The target is a VRR-NUC domain-containing protein from Bradyrhizobium.

Target sequence: MIAFACRVDHDPREPSEHKLQTQVIDLIDIGKTHPDIFAFAIPNAGRRGFQTATKMKAEGLRAGVADVCVMLLEGRTGWLELKKRKGGRQSDEQKGFEARCKRLGHPYALARTLDEAITALVRWGVLKPTNF

Starting binder sequence: MTEEEYRQLRKRILRLARRLLDDDGGDPPPPPPGKPTGPDEDKLFKELDKIIKELKKEYDDDYINFFDAVIRYLKEQLEERRRRRRRR

In silico complex, binder last:
């Protein structure tokens, strides 16, 4: 069971999306301008081997929420959605979440590459400008 | 690169980045009398160069591009500190 759970728990995100998110988290941890800047992943409903979607929704899981939350300076919160380069279109729920961020004044960005994520993170003050 | 190799390299680089961040962003406590303060920037440059040279010799995959970018970022932050100190 454990060996199959590890294999069955294959991340439904494509390997390139997982790699992108790993690199983004690591880049924030390494390059952040202030020690209190803090990024964490938001679990999504794509993991089926551990909990049912019904149970997770009852616990407050919401469709469309961005993949990464970044606690920024001055009480701001940034939301970073990561998509694969091909076929990674925003769902209606993701578009709704983006619109909510804009209405409330929360920084939001969608990134398909590390460079796009860096651009957003520089804009948010997480990283200093440099030649990447 | 294996996942274990990636994690170990990440830890090495993160440790270096924390030394840089702590020196630039705060008032580090003074060392005991007779000991130098702050990190040796030349040693930090040399360690970063050593890491990327080792990576380029041993690997030829997408992880090299990421770590090359990270190391260039850290070197630029070190150079900015040197420019600020030279301008005093």
């Amino acid at each position: 069971m454990i060996a199959f759970a590890c294999r069955v728990d294959h991340d439904p995100r494509e390997p390139s999306e997982h790699k992108l998110q790993t690199q983004v988290i690591d880049l924030i941890d390494i390059g952040k301008t202030h020690p209190d800047i803090f990024a964490f992943a938001i679990p999504n409903a794509g993991r089926r081997g551990f909990q049912t979607a019904t149970k997770m929704k009852a616990e407050g899981l919401r469709a469309g929420v961005a993949d990464v939350c970044v606690m920024l300076l001055e009480g701001r919160t940034g939301w970073l959605e990561l998509k694969k380069r091909k076929g990674g279109r925003q769902s209606d729920e993701q578009k709704g979440f983006e619109a909510r961020c804009k209405r409330l004044g929360h920084p939001y960005a969608l990134a398909r590459t590390l460079d796009e994520a860096i651009t957003a993170l520089v804009r948010w003050g997480v990283l200093k400008p440099t030649n990447f | 690169m294996t996942e274990e190799e990636y994690r170990q390299l990440r830890k090495r680089i993160l440790r270096l980045a924390r030394r840089l961040l702590d020196d630039d962003g705060g008032d580090p406590p003074p060392p005991p009398p007779g000991k130098p303060t702050g990190p040796d920037e030349d040693k930090l440059f040399k360690e970063l160069d050593k890491i990327i040279k080792e990576l380029k010799k041993e690997y030829d995959d997408d992880y090299i591009n990421f770590f090359d970018a990270v190391i260039r970022y850290l070197k630029e932050q070190l150079e900015e500190r040197r420019r600020r100190r030279r301008r005093r």

All structures and binding effects described here were computed, and none was measured.

The first candidate placed Ala69Leu in the starting binder, which shifted predicted binding favorably. Alanine, in the binder's third helix, had only grazed the target's Phe132, whereas leucine rested against both Phe132 and Ile118. The longer nonpolar side chain probably covered a hydrophobic patch that a methyl group could hardly reach. Leu69 was carried forward.

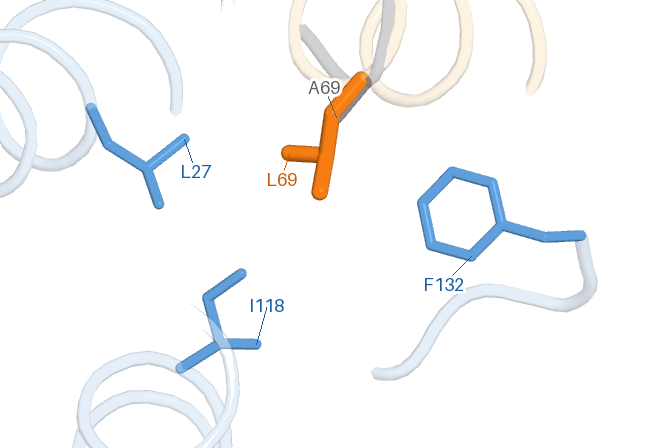
Ala69Leu beside target Leu27, Ile118 and Phe132, with the old side chain gray, the new one orange and target residues blue. In every panel, a dashed line is a polar contact in that particular model; some don't hold up in repeat predictions, and the text doesn't count them.

Phe66His likely made a far looser binder than the best design so far, according to the prediction. The phenylalanine, also in helix 3, had nestled against target Gln23, Asp26, Leu27 and Leu114. With histidine, no reliable bound arrangement emerged, perhaps because its smaller, more polar ring suited the leucines poorly. Phe66 stayed.

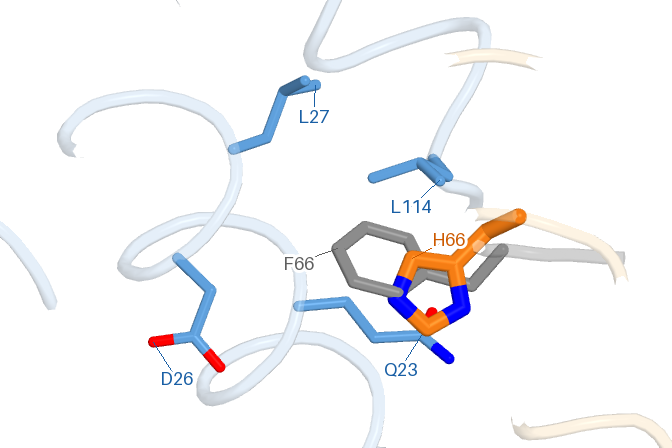
Phe66His laid onto the earlier pose, with target Gln23, Asp26, Leu27 and Leu114.

Arg10Lys, Leu21Gly, Glu58Arg and Gln77Asn, compared together with the best design so far, were predicted to be worse. In binder helix 1, Lys10 kept the salt bridge to target Asp26 but lost the one to Asp29, and Gly21 gave up leucine's contact with target His34 and Pro35. Binder position 58, in helix 2, made no lasting contact either way, while position 77 traded packing against target Lys128 for hydrogen bonding to the backbone of Gly31 and Lys32. The binder also shifted, separating its Leu69 from target Ile118. The lost contacts may have outweighed the new ones, but no single substitution could be blamed, and none was kept.

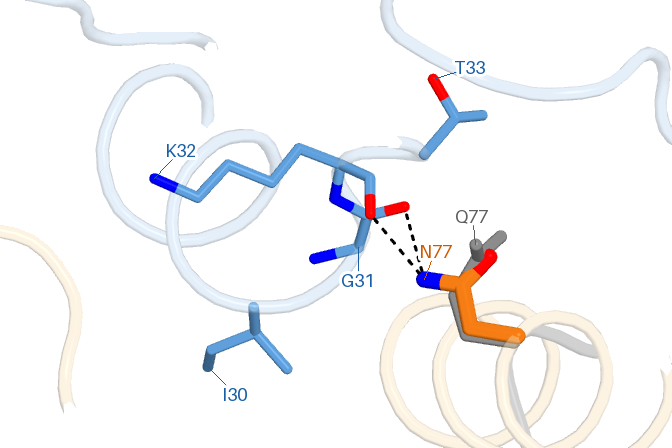
Gln77Asn near target Ile30, Gly31, Lys32 and Thr33, with the old binder laid onto the new pose.

Placing Ala17Gly, Leu21Val, Tyr63Phe and Glu76Ile in the best design so far shifted predicted binding very unfavorably. The binder's Ala17 had touched target Ile30, its Leu21 target His34 and Pro35, and its Tyr63 target Lys19; its Glu76 had no regular partner. The candidate could not be placed with confidence and was dropped. Glycine may have removed packing and destabilized helix 1, though its effect was not isolated.

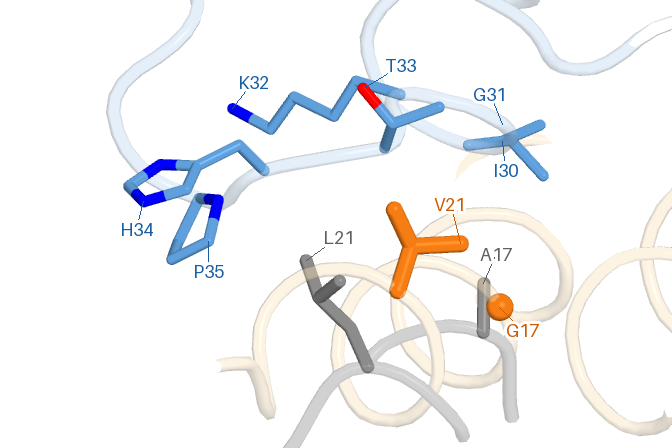
Leu21Val and Ala17Gly laid onto the earlier pose, along target Ile30 to Pro35.

Tyr73Arg was expected to make a much looser binder than the best design so far. From helix 3, the tyrosine had hydrogen-bonded to the target backbone at Gly31 and Lys128 while lying against Gly31, Leu127 and Thr130. Arginine left the binding geometry uncertain. It can donate hydrogen bonds too, but a flexible, charged chain was probably a poor substitute for a rigid ring tipped with a hydroxyl. Tyr73 remained.

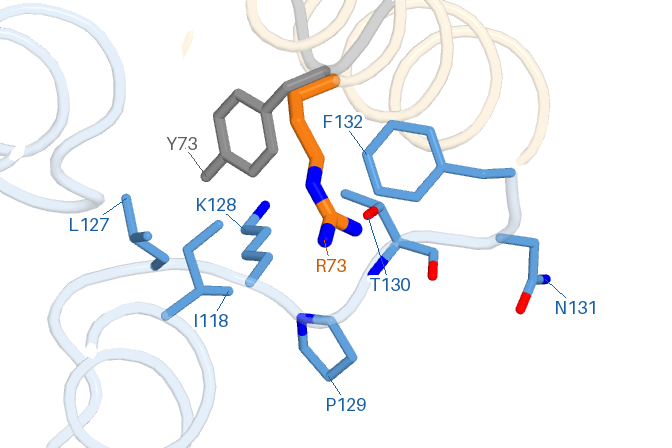
Tyr73Arg laid onto the earlier pose, with target Ile118 and Leu127 to Phe132.

For Leu14Phe, Leu21Ile, Phe66Leu and Tyr73Phe versus the best design so far, the computed result was far worse. These substitutions altered the helix 1 leucines that met target Asp29, Ile30, His34 and Pro35, along with the binder's aromatic residues at 66 and 73. Every replacement was hydrophobic, yet no convincing complex was found. Side-chain shape or the missing tyrosine hydroxyl may have mattered. The set was discarded.

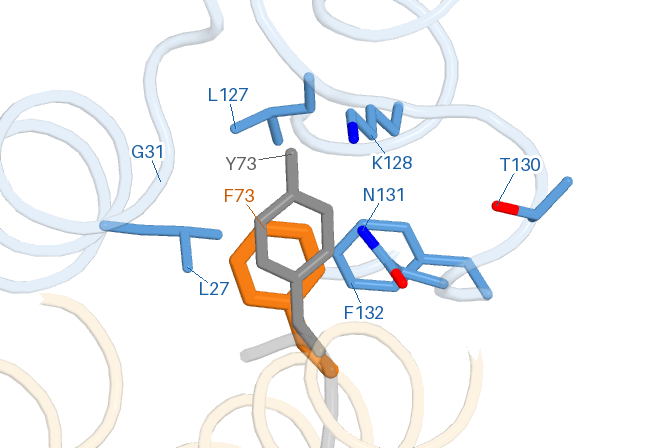
Tyr73Phe among target residues including Gly31, Leu127, Lys128 and Thr130.

Arg18Lys, Gly25Leu, Glu76Asn and Gln77Asn, introduced into the best design so far, moved predicted binding in a favorable direction. In binder helix 1, Leu25 reached target Pro35, where glycine had offered no stable contact, and Leu21 picked up target Thr33. In helix 3, Asn76 gained a hydrogen bond to the backbone of target Asn131, while Asn77 merely brushed target Lys128 and Thr130, giving up glutamine's firmer contact with Lys128. Binder position 18 had no consistent partner before or after. The added packing and hydrogen bond plausibly helped, though their contributions could not be separated. All four substitutions were carried forward alongside Leu69.

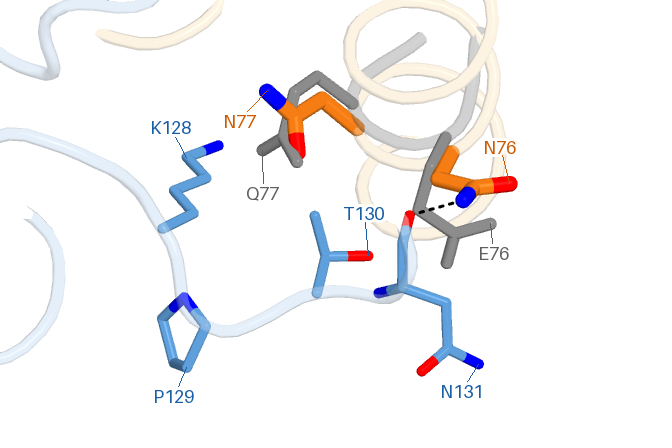
Gln77Asn and Glu76Asn beside target Lys128, Pro129, Thr130 and Asn131.

Ile13Trp gave a far looser modelled binder than this new best design so far. The isoleucine, in helix 1, had sat against target Ile30, as had binder residues 14, 17, 70 and 74. Tryptophan yielded no dependable placement, suggesting that its bulky rings did not fit this closely packed cluster. Ile13 was retained.

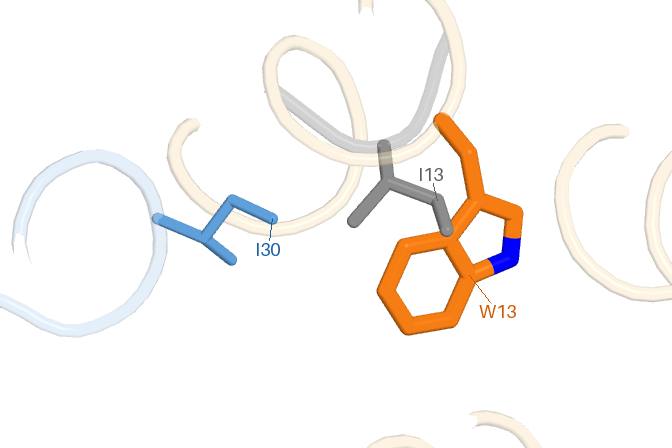
Ile13Trp laid onto the earlier pose, next to target Ile30.

Leu69Asp, set against the best design so far, came out far worse in the prediction. Leucine had covered target Ile118 and Phe132, and with aspartate the complex was no longer well defined. Burying a charge against nonpolar groups is costly, so this result and the earlier gain over alanine both pointed to a need for hydrophobic bulk. Leu69 stayed.

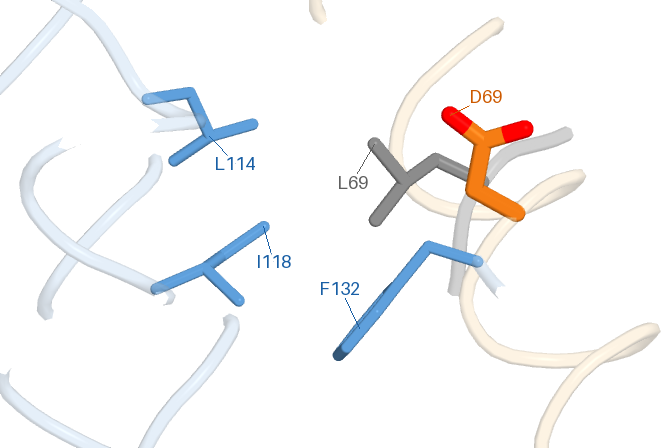
Leu69Asp laid onto the earlier pose, with target Leu114, Ile118 and Phe132.

Putting Phe66Asp into the best design so far shifted predicted binding sharply for the worse. It removed the ring that had spanned target Gln23, Asp26, Leu27 and Leu114, and no trustworthy arrangement remained. As with histidine, lost hydrophobic packing was a likely cause, here perhaps compounded by repulsion from target Asp26. The substitution was rejected.

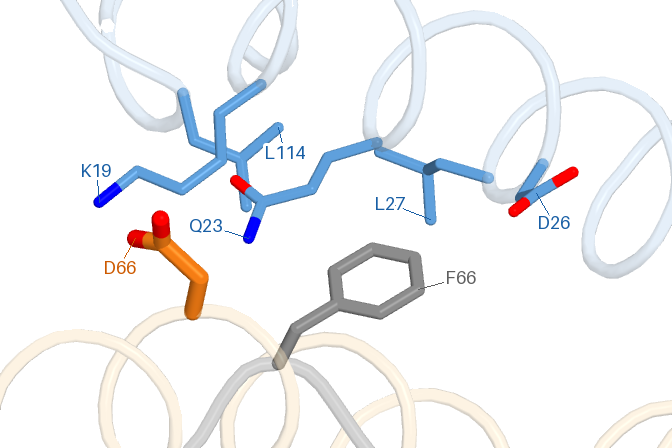
Phe66Asp laid onto the earlier pose, with target Lys19, Gln23, Asp26, Leu27 and Leu114.

Leu21Lys, Tyr63Pro, Tyr73Phe and Glu80Leu were predicted to make a much looser binder than the best design so far. The binder's Leu21 had lain along target Thr33, His34 and Pro35 and its Tyr63 against target Lys19, while its Glu80 had no persistent contact. How this candidate would sit was unclear. A charge at 21, a helix-disrupting proline at 63 and the loss of the hydroxyl at 73 were all possible causes. None was adopted.

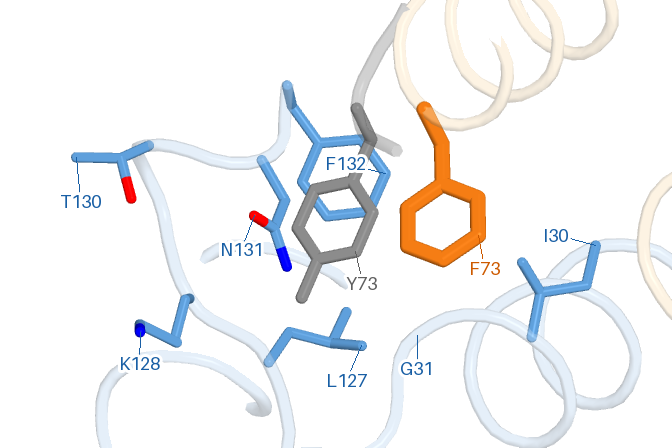
Tyr73Phe with target residues including Ile30, Gly31, Lys128 and Phe132.

With Leu14Tyr, Ala17Phe, Phe66Tyr and Arg72His, the computed comparison with the best design so far was far worse. Binder Tyr14 lost leucine's contacts with target Asp29 and Ile30, although binder Phe17 still met that isoleucine. In helix 3, Tyr66 hydrogen-bonded to target Asp26 but left Leu27, and His72 touched target Thr130 and Phe132 without arginine's hydrogen bond to the Phe132 backbone. The binder moved, losing the hydrogen bond from its Tyr6 to target Asp26 and the salt bridge from its Arg10 to target Asp29. Extra bulk around target Ile30 may have displaced it. The candidate was set aside.

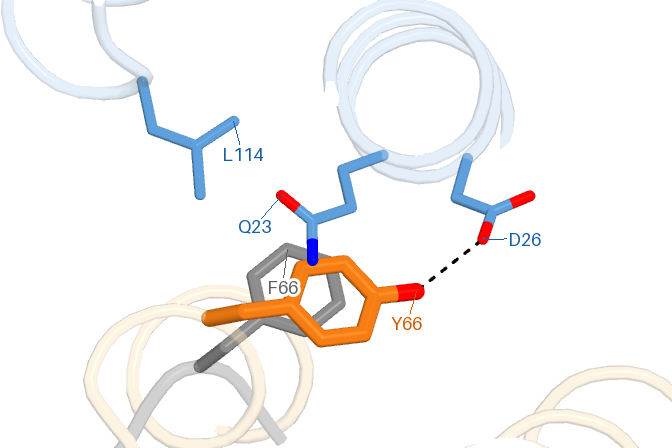
Phe66Tyr near target Gln23, Asp26 and Leu114, with the old binder laid onto the new pose.

Asp62Tyr, placed in the best design so far, had a strongly unfavorable effect on predicted binding. The aspartate, early in helix 3, had formed a salt bridge with target Lys19. Tyrosine instead leaned on target Val8 and Pro15, and binder Arg72 lost its hydrogen bond to target Phe132. The new nonpolar contacts apparently could not make up for the charge pair, and Asp62 was kept.

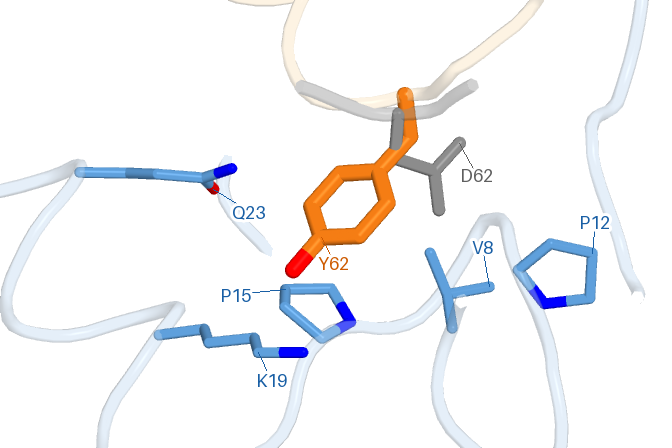
Asp62Tyr near target Val8, Pro15 and Lys19, with the old binder laid onto the new pose.

Tyr73Leu was expected to loosen binding greatly relative to the best design so far. Leucine found contacts with target Leu27, Asn131 and Phe132, but its side chain could not hydrogen-bond to the backbone of Gly31 and Lys128. The binder changed position, and among other losses its Ile13 came away from target Ile30. Hydrophobicity alone seemed insufficient here, so tyrosine stayed.

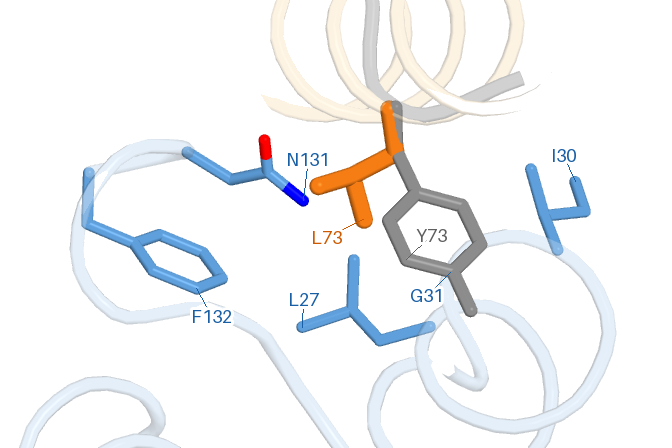
Tyr73Leu near target Leu27, Gly31, Asn131 and Phe132, with the old binder laid onto the new pose.

Leu14Phe, Asp62Glu, Phe66His and Leu69Val, weighed against the best design so far, were predicted to be far worse. Binder Phe14 preserved contact with target Asp29 and Ile30, but at position 62 the salt bridge to target Lys19 gave way to a backbone hydrogen bond. Binder His66 hydrogen-bonded to target Asp26 while leaving Leu27 and Leu114, and binder Val69 touched target Leu114 instead of Ile118 and Phe132. In the shifted complex, binder Leu21 also lost target Thr33 to Pro35. Phe66His had been damaging alone and probably contributed again. The set was not kept.

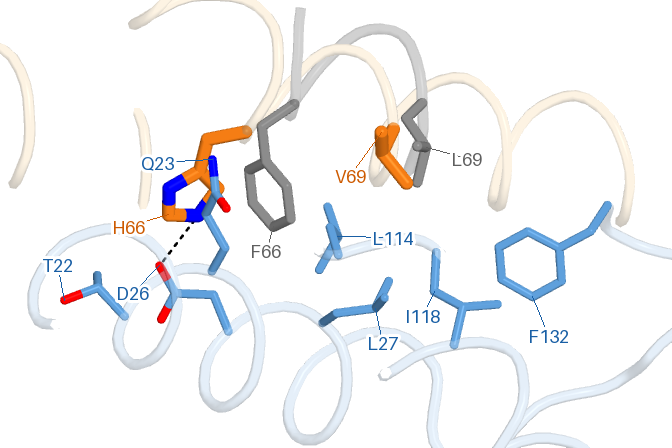
Phe66His and Leu69Val with target residues including Asp26, Leu27, Leu114 and Ile118.

Introducing Tyr73Lys into the best design so far shifted modelled binding very unfavorably. Tyrosine had fitted against target Gly31, Leu127, Thr130 and Phe132, whereas lysine produced no credible bound structure. Like arginine, it lacked the ring and hydroxyl, and its positive charge may have been unwelcome near target Lys128. It was discarded.

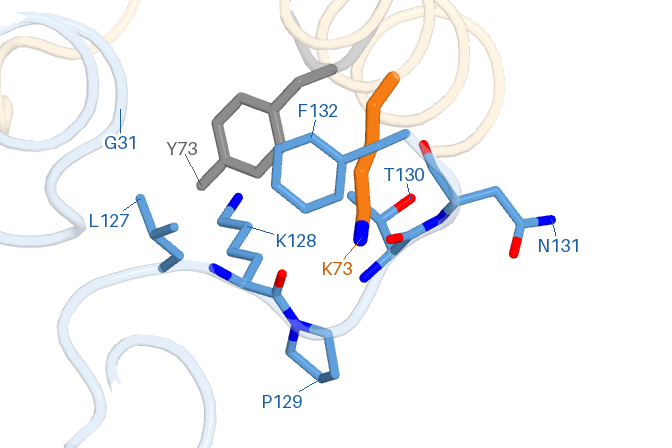
Tyr73Lys laid onto the earlier pose, with target Gly31 and Leu127 to Phe132.

Ala17Leu, Tyr63Trp, Tyr73Glu and Asn77Gln made a far looser predicted binder than the best design so far. They enlarged the side chains facing target Ile30, Lys19 and Lys128 and replaced the tyrosine that had bonded to the target backbone. The resulting geometry was too uncertain to reveal new contacts. Losing binder Tyr73 was a reasonable suspect given its single substitutions, but the other changes could also have hurt. None was carried forward.

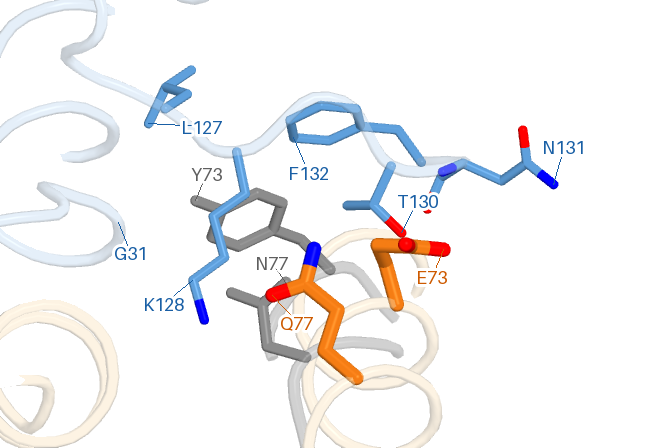
Tyr73Glu and Asn77Gln laid onto the earlier pose, near target Gly31, Leu127, Lys128 and Thr130.

The best design overall carried Arg18Lys, Gly25Leu, Ala69Leu, Glu76Asn and Gln77Asn. It was predicted to be far better than the starting binder, and its interface was modelled with confidence.

Final binder sequence: MTEEEYRQLRKRILRLAKRLLDDDLGDPPPPPPGKPTGPDEDKLFKELDKIIKELKKEYDDDYINFFDLVIRYLKNNLEERRRRRRRR

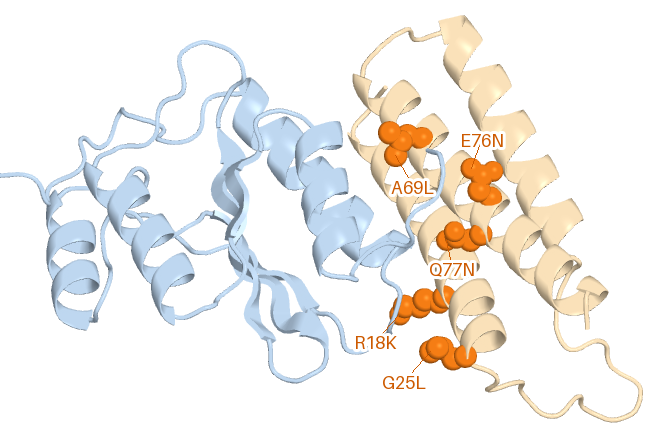
The whole final complex, with the target pale blue, the binder pale orange and side chains that differ from the start as orange spheres.

Taken together, the predictions favored a binder that gripped this target with helices 1 and 3. The clearest preferences lay in binder helix 3: aspartate at 62 to pair with target Lys19, phenylalanine at 66 against target Leu27 and Leu114, leucine at 69 over target Ile118 and Phe132, and tyrosine at 73 to combine ring packing with hydrogen bonds to the target backbone at Gly31 and Lys128.

Around target Ile30, the favored design used aliphatic side chains at binder positions 13, 14, 17, 70 and 74. Its Tyr6 hydrogen-bonded to target Asp26, and its Arg10 paired with target Asp26 and Asp29. Binder leucines at 21 and 25 against target Pro35, and asparagine at 76 reaching the backbone of target Asn131, were also favored, though only on evidence from grouped substitutions. The predictions argued against tryptophan at binder position 13, trading the salt bridge at 62 for aromatic bulk, polar or charged residues at 66 or 69, and every replacement tried for Tyr73.